# Mutating a nanobody against an Eisenbergiella DUF4351 protein

The target was a DUF4351 domain-containing protein from Eisenbergiella.

Target sequence: MSIFEYNEEEEMRKLREGEREIWEKRGKAKGKAEDLLLILEFRWTVPGWLKERIFQEADALQLESWMKAAMSAGTMKDFLEKTGLSET

Starting nanobody, numbered sequentially: QVQLQESGGGLVMTGGSLRLSCAVSGRTSSYDGIAWFRQAPGKEREFVSGMNWSGTLAYSADSVKDRFTISRDKTKNTVYLQMNSLKPEDTAVYYCAAAEYFDKKYYDSTSAYDYWGQGTQVTVSS

Predicted complex (target, then binder):
Amino acid sequence: MSIFEYNEEEEMRKLREGEREIWEKRGKAKGKAEDLLLILEFRWTVPGWLKERIFQEADALQLESWMKAAMSAGTMKDFLEKTGLSET
Amino acid sequence: QVQLQESGGGLVMTGGSLRLSCAVSGRTSSYDGIAWFRQAPGKEREFVSGMNWSGTLAYSADSVKDRFTISRDKTKNTVYLQMNSLKPEDTAVYYCAAAEYFDKKYYDSTSAYDYWGQGTQVTVSS
Repeated sequence: MSIFEYNEEEEMRKLREGEREIWEKRGKAKGKAEDLLLILEFRWTVPGWLKERIFQEADALQLESWMKAAMSAGTMKDFLEKTGLSET
Repeated sequence: QVQLQESGGGLVMTGGSLRLSCAVSGRTSSYDGIAWFRQAPGKEREFVSGMNWSGTLAYSADSVKDRFTISRDKTKNTVYLQMNSLKPEDTAVYYCAAAEYFDKKYYDSTSAYDYWGQGTQVTVSS
């Protein structure tokens, strides 16, 4: 491998690592979104708009906050009020 | 807003049958749970039978589960309670109730339901 080919491979490797980090964050958020959905579906049939919003959320900390709200909510309306989520 | 109107109540002899209807009207498709409750004089309103709109979940109180059947007509936005083998203790005002979100754990609590009908009297004589 020449030094020029090695440098191109290194740059491609860096790009792939950046893409992997993005996909890992999305996977972590998706995993927490699935957990949140499981918590909610234990009690209620989750409406489609809410399921879509949950899976669109990329922030794992936000999803954890919603999971805490779901575990403490007495009703779905209480959950929506606590989280500020609404169909838009 | 969801509006509920019960019908089909009346006087029936012990052992007879009645079919209650609940017409659901108002803003479309914002509810997933429907149930029947009843209230005898001097008693609290109690759960009779309930279901989610898709029909995949249905529950009845133990005292009626072998005699009463909840069902719905997908085309008419109407829910039914078929009451068979009626007993004097079934005498009550029967209420239809609807919930925006069907509660799989507390389906038998009045607090789980957002909308209520006016009620229909069922009287079962000896």

All structures and changes in binding described here were computed rather than measured.

## 1. K104H

The first step changed K104, in the nanobody's CDR3, to histidine. The starting design could not be placed reliably on the target, so the lysine's contacts were unknown. It would seem that K104H left predicted affinity far higher, and this variant became the parent. H104 formed a backbone-to-backbone hydrogen bond with target R43 and lay against R43 and W44. Removing a positive charge beside that arginine may have relieved repulsion.

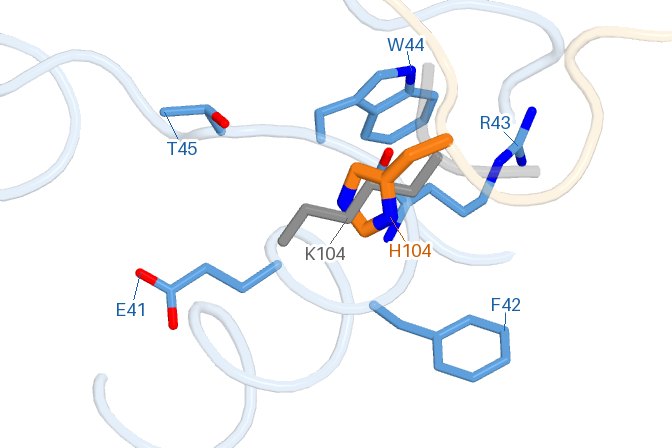
K104H beside target R43 and W44, with the old side chain gray, the new one orange and target residues blue. Dashes in these pictures mark polar contacts in a single prediction; a bond that most other predictions lack is treated as absent in the text.

## 2. F102M, Y106W, Y113F and D114Y

In the parent, F102 grazed target R43 and W44, Y106 rested on R43, and Y113 brushed T75. Binder D114 hydrogen-bonded to target T75 and lay against K77. The four mutations made for a far worse predicted binder and were discarded. No reliable pose remained. Losing the aspartate's hydrogen bond was one possible cause.

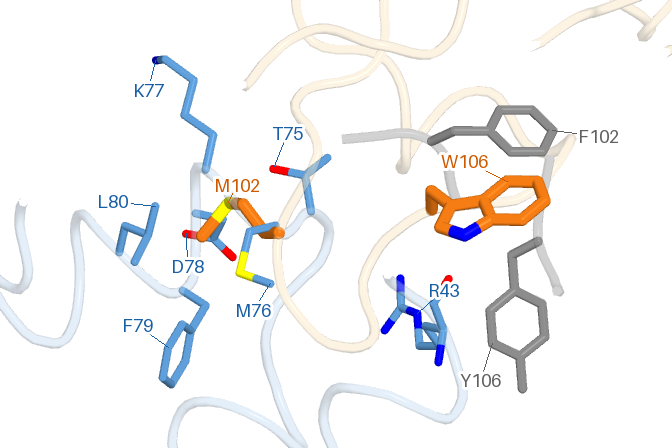
Y106W and F102M laid onto the parent's pose, with target R43 and T75 to L80.

## 3. Y101W, H104Y and K105Q

Binder Y101 sat against target W44, P47, M76 and L80, while H104 engaged R43 and W44, and K105 met F42 and R43. Mutating all three probably made little difference to modelled binding, and the parent was retained. W101 kept the same partners, Y104 added a hydrogen bond to target T45, and Q105 added one to the F42 backbone. Binder Y31 and D103 also gained contacts, but these additions brought no net benefit.

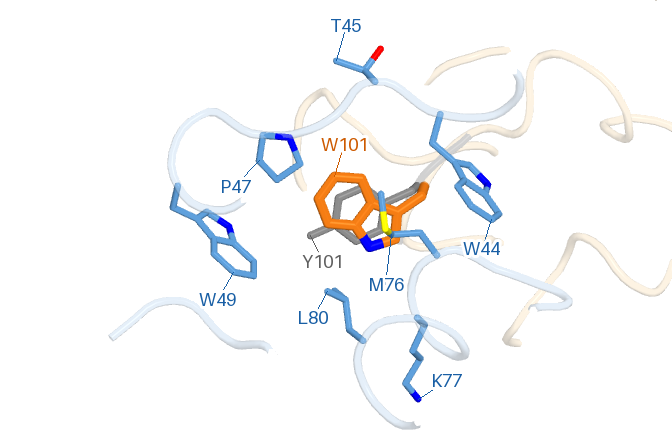
Y101W among target W44, P47, M76 and L80.

## 4. Y101W, H104Y and Y106Q

The same mutations at 101 and 104 were combined with replacement of Y106, which rested on target R43. This set seemed to hurt predicted binding severely and was dropped. The complex could no longer be modelled with confidence. Having Y106Q in place of K105Q evidently mattered in this background, for reasons the contacts left unclear.

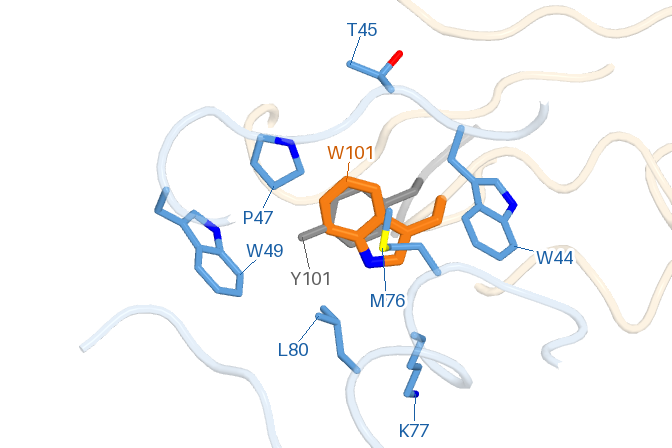
Y101W near target W44, P47 and M76.

## 5. F102Y, K105R, S111T and D114G

Binder F102 and S111 made only glancing contacts, whereas K105 lay against target F42 and R43, and D114 bonded to T75. Relative to the parent, the variant was predicted to be a much poorer binder and was not kept. It lacked a dependable pose. Glycine would remove the aspartate's polar group and might loosen the loop, although no mutation was isolated.

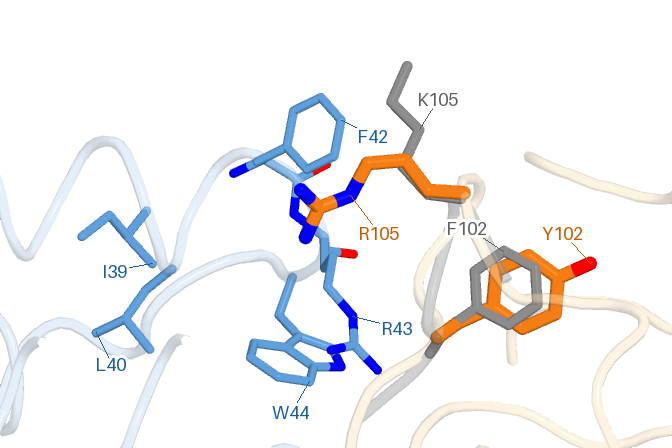
K105R and F102Y laid onto the parent's pose near target F42, R43 and W44.

## 6. A58I, H104Y, Y106Q and S111H

A58, in CDR2, had no steady contact. Binder H104 and Y106 both met target R43, and S111 skimmed G74 and T75. With these mutations, binding was expected to strengthen, and the variant became the parent.

Y104 preserved the backbone bond to target R43 and added a hydrogen bond to T45. Q106 only grazed R43, H111 stayed peripheral, and I58 found no lasting partner. The T45 bond may have contributed, but it had also appeared in step 3 without a gain.

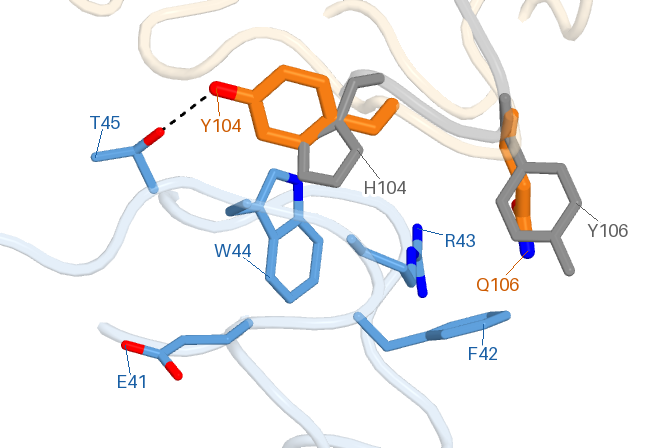
H104Y and Y106Q beside target R43, W44 and T45.

## 7. Y101W

Binder Y101, now resting on target W44, P47 and M76, was mutated alone. Y101W appeared to leave predicted affinity far lower and was rejected. No trustworthy pose emerged. Tryptophan had fitted here in step 3, so its effect probably depended on the surrounding sequence as well as its size.

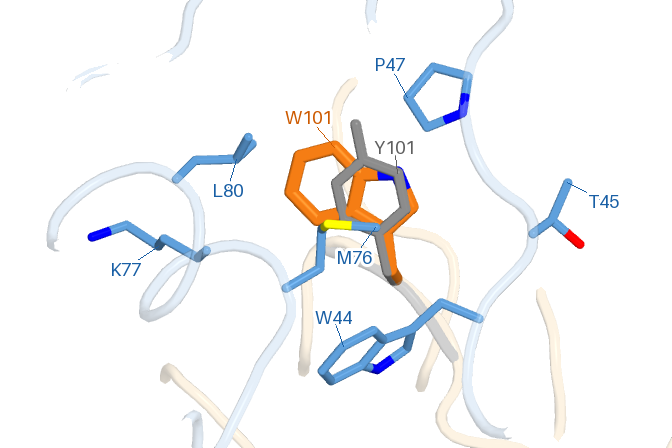
Y101W with target W44, P47, M76 and L80.

## 8. Y101W, F102L, Y104G and K105E

These four binder positions together touched target F42 to T45, P47 and M76. Their mutation made for a far worse binder in the prediction, and the parent stood. The variant had no clear placement. Glycine removed the ring that lay against target R43 and W44, but Y101W alone had already been enough to disrupt this parent.

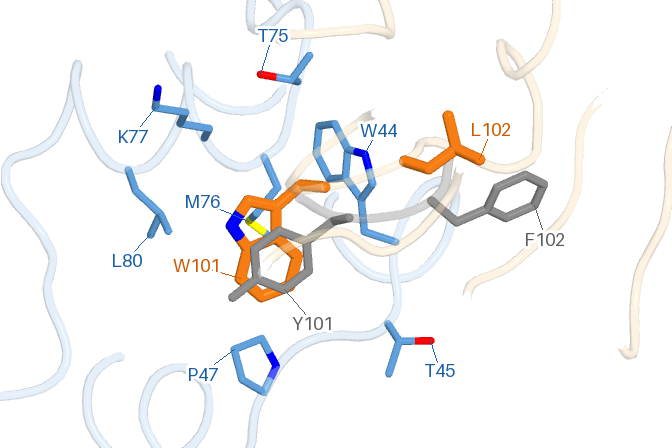
Y101W and F102L laid onto the parent's pose near target W44, P47 and M76.

## 9. D32W, S54D and Y101W

Neither D32 in CDR1 nor S54 in CDR2 touched the target steadily, while Y101 lay on target W44, P47 and M76. Together, the mutations probably improved modelled binding, and all three were carried forward.

W101 contacted target P47, M76, K77 and L80, a largely nonpolar patch suited to an indole ring, and binder D103 gained contact with W44. W32 and D54 made no lasting contacts. Comparison with step 7 suggested that one or both helped indirectly, perhaps through loop conformation.

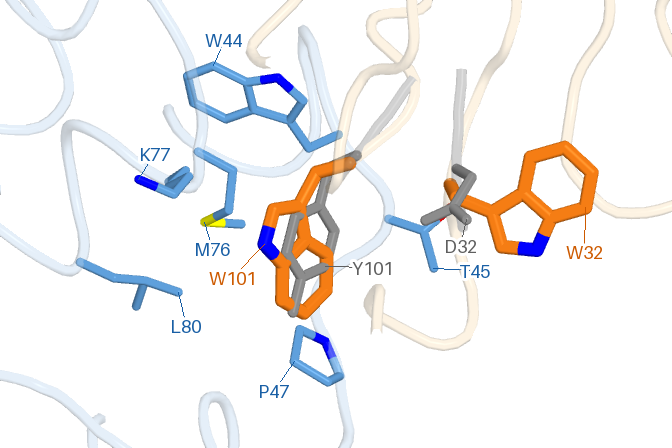
Y101W and D32W with target P47, M76, K77 and L80.

## 10. D103W, Y104N and H111Y

Binder D103 formed a salt bridge with target R43, Y104 ran along R43 to T45, and H111 brushed G74 and T75. The combination seemed to hurt predicted binding greatly and was set aside. No reliable complex resulted, plausibly because a charge pair and an aromatic contact were lost together.

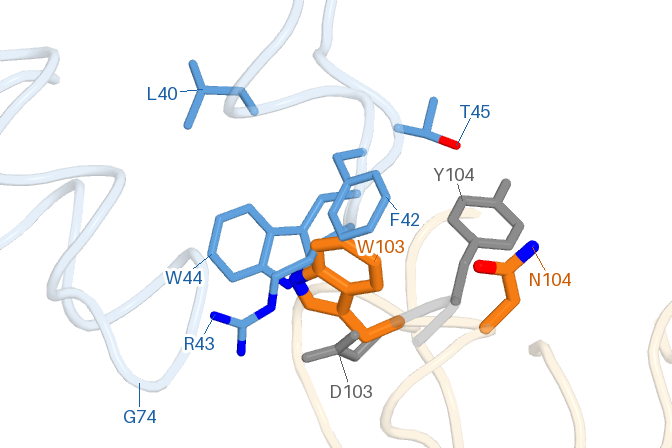
D103W and Y104N laid onto the parent's pose beside target R43, W44 and T45.

## 11. D103N

This step replaced only D103, which paired with target R43 and rested against W44. Relative to the parent, D103N gave a much poorer predicted binder and was not adopted. Its pose was uncertain. Asparagine has nearly the shape of aspartate but no charge, which implicated the salt bridge.

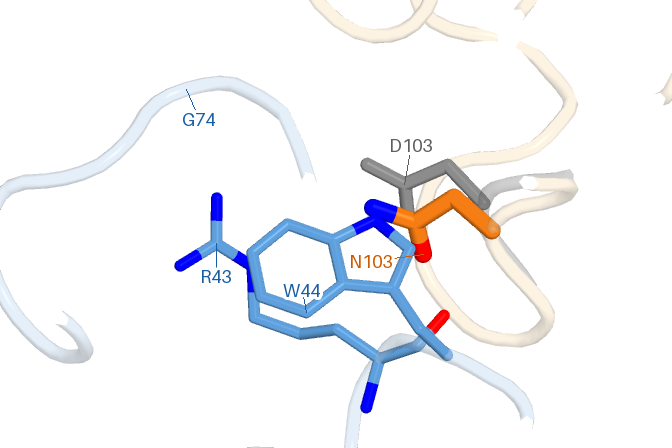
D103N beside target R43, W44 and G74.

## 12. Y31L, K105L, A112M and Y115F

Y31, in CDR1, lay on target T45 and P47, and K105 on F42 and R43. Binder A112 and Y115 just reached target T75 and K77, respectively. With these mutations, binding was expected to weaken sharply, so the parent remained. New contacts could not be assigned. The changes at 31 and 105 were plausible causes, since both had been in close contact.

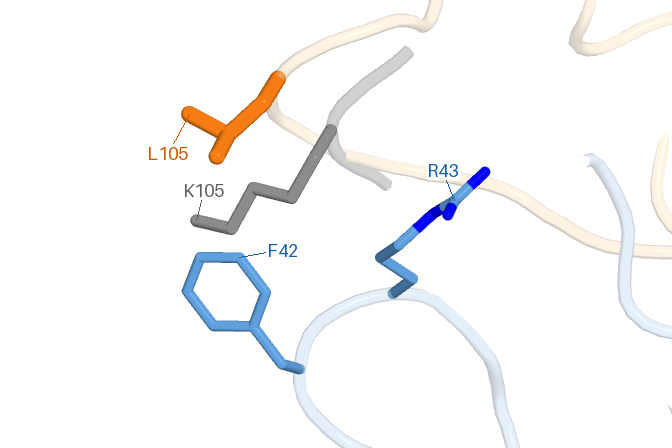
K105L laid onto the parent's pose beside target F42 and R43.

## 13. F102L

Binder F102 made only light contact with target R43 and W44. It would seem that F102L left computed affinity far lower, and it was discarded. The variant had no dependable pose, which such slight contacts did not explain. The phenyl ring may have supported the shape of CDR3.

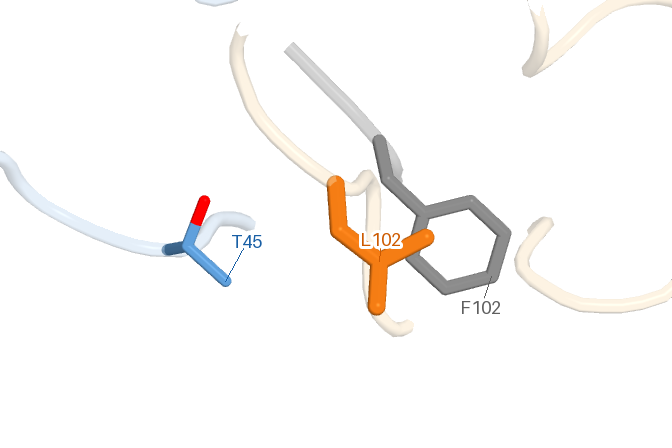
F102L with target T45.

## 14. D103A

Binder D103, the salt-bridge partner of target R43, was shortened to alanine. This made for a far worse predicted binder, which was dropped. The pose was again unresolved. Together with D103N, the result suggested a need for negative charge here.

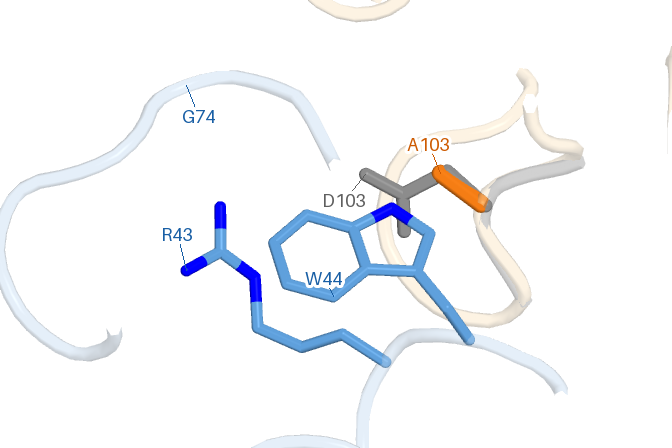
D103A near target R43, W44 and G74.

## 15. E100K, W101Y, F102Y and D103P

Binder E100 grazed target K77, W101 covered the patch around M76, and F102 and D103 adjoined R43 and W44. Rewriting this stretch was predicted to impair binding severely, and the parent was kept. No placement was convincing. Losing the D103 charge may have sufficed, and proline could also have distorted the loop.

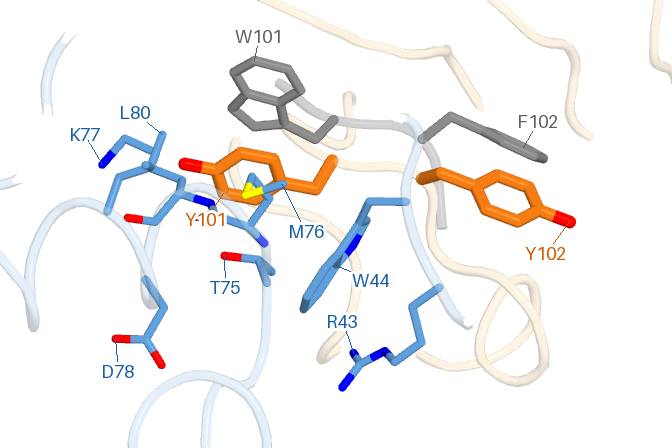
W101Y and F102Y laid onto the parent's pose near target R43, W44, M76 and K77.

## 16. W101Y, Y104K, Q106D and H111S

Binder W101 sat on the patch around target M76, and Y104 along R43 to T45, while Q106 and H111 made marginal contacts. Relative to the parent, the variant was a far poorer binder in the prediction and was rejected.

Y101 kept the tryptophan's partners, and K104 retained the backbone bond to target R43. Binder K104 and D106 formed salt bridges with target E41 and R43, respectively, but position 104 lost T45 and S111 had no steady contact. The new charge pairs apparently could not compensate for reduced aromatic surface and the missing hydrogen bond.

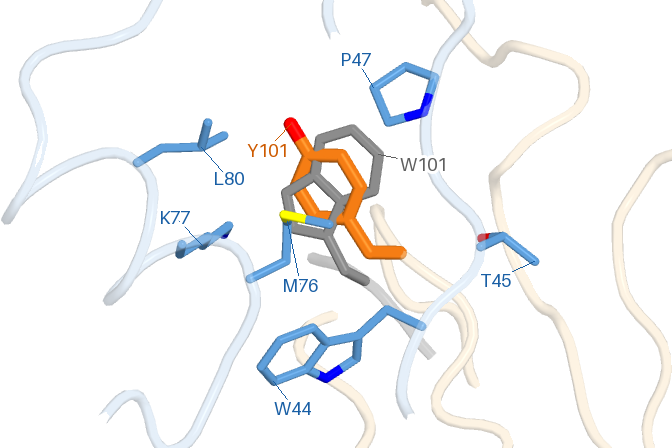
W101Y among target P47, M76, K77 and L80.

## The best design and the target's preferences

The best design came from step 9 and was predicted to bind far better than the start. It carried D32W, S54D, A58I, Y101W, K104Y, Y106Q and S111H.

Final sequence: QVQLQESGGGLVMTGGSLRLSCAVSGRTSSYWGIAWFRQAPGKEREFVSGMNWDGTLIYSADSVKDRFTISRDKTKNTVYLQMNSLKPEDTAVYYCAAAEWFDYKQYDSTHAYDYWGQGTQVTVSS

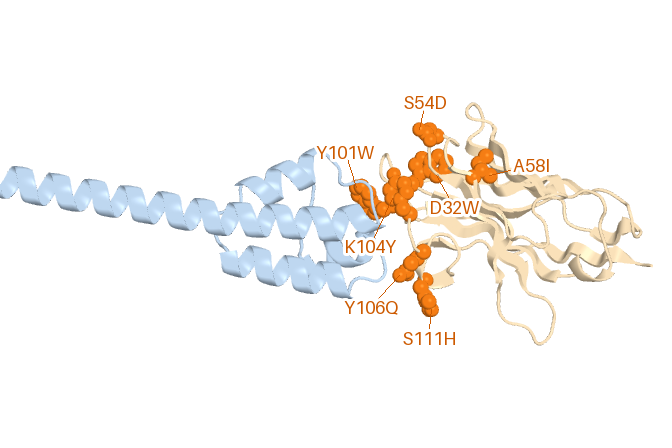
The final complex, with the target pale blue, the binder pale orange and side chains differing from the start as orange spheres.

The predictions favored an interface carried by CDR3, with an acidic residue at 103 facing target R43 and an aromatic residue at 104 lying along R43 and W44. They also favored a ring at 101 against target P47 and M76, although tryptophan featured in a gain only alongside D32W and S54D. Binder Y31 on target T45 and P47, K105 on F42 and R43, and D114 bonded to T75 completed the interface, but none was tested alone.

The clearest changes to avoid were neutralizing D103 and replacing the lightly contacting F102 with leucine. Designs with lysine at 104 also fared poorly, and additional hydrogen bonds or salt bridges did not by themselves ensure better predicted binding.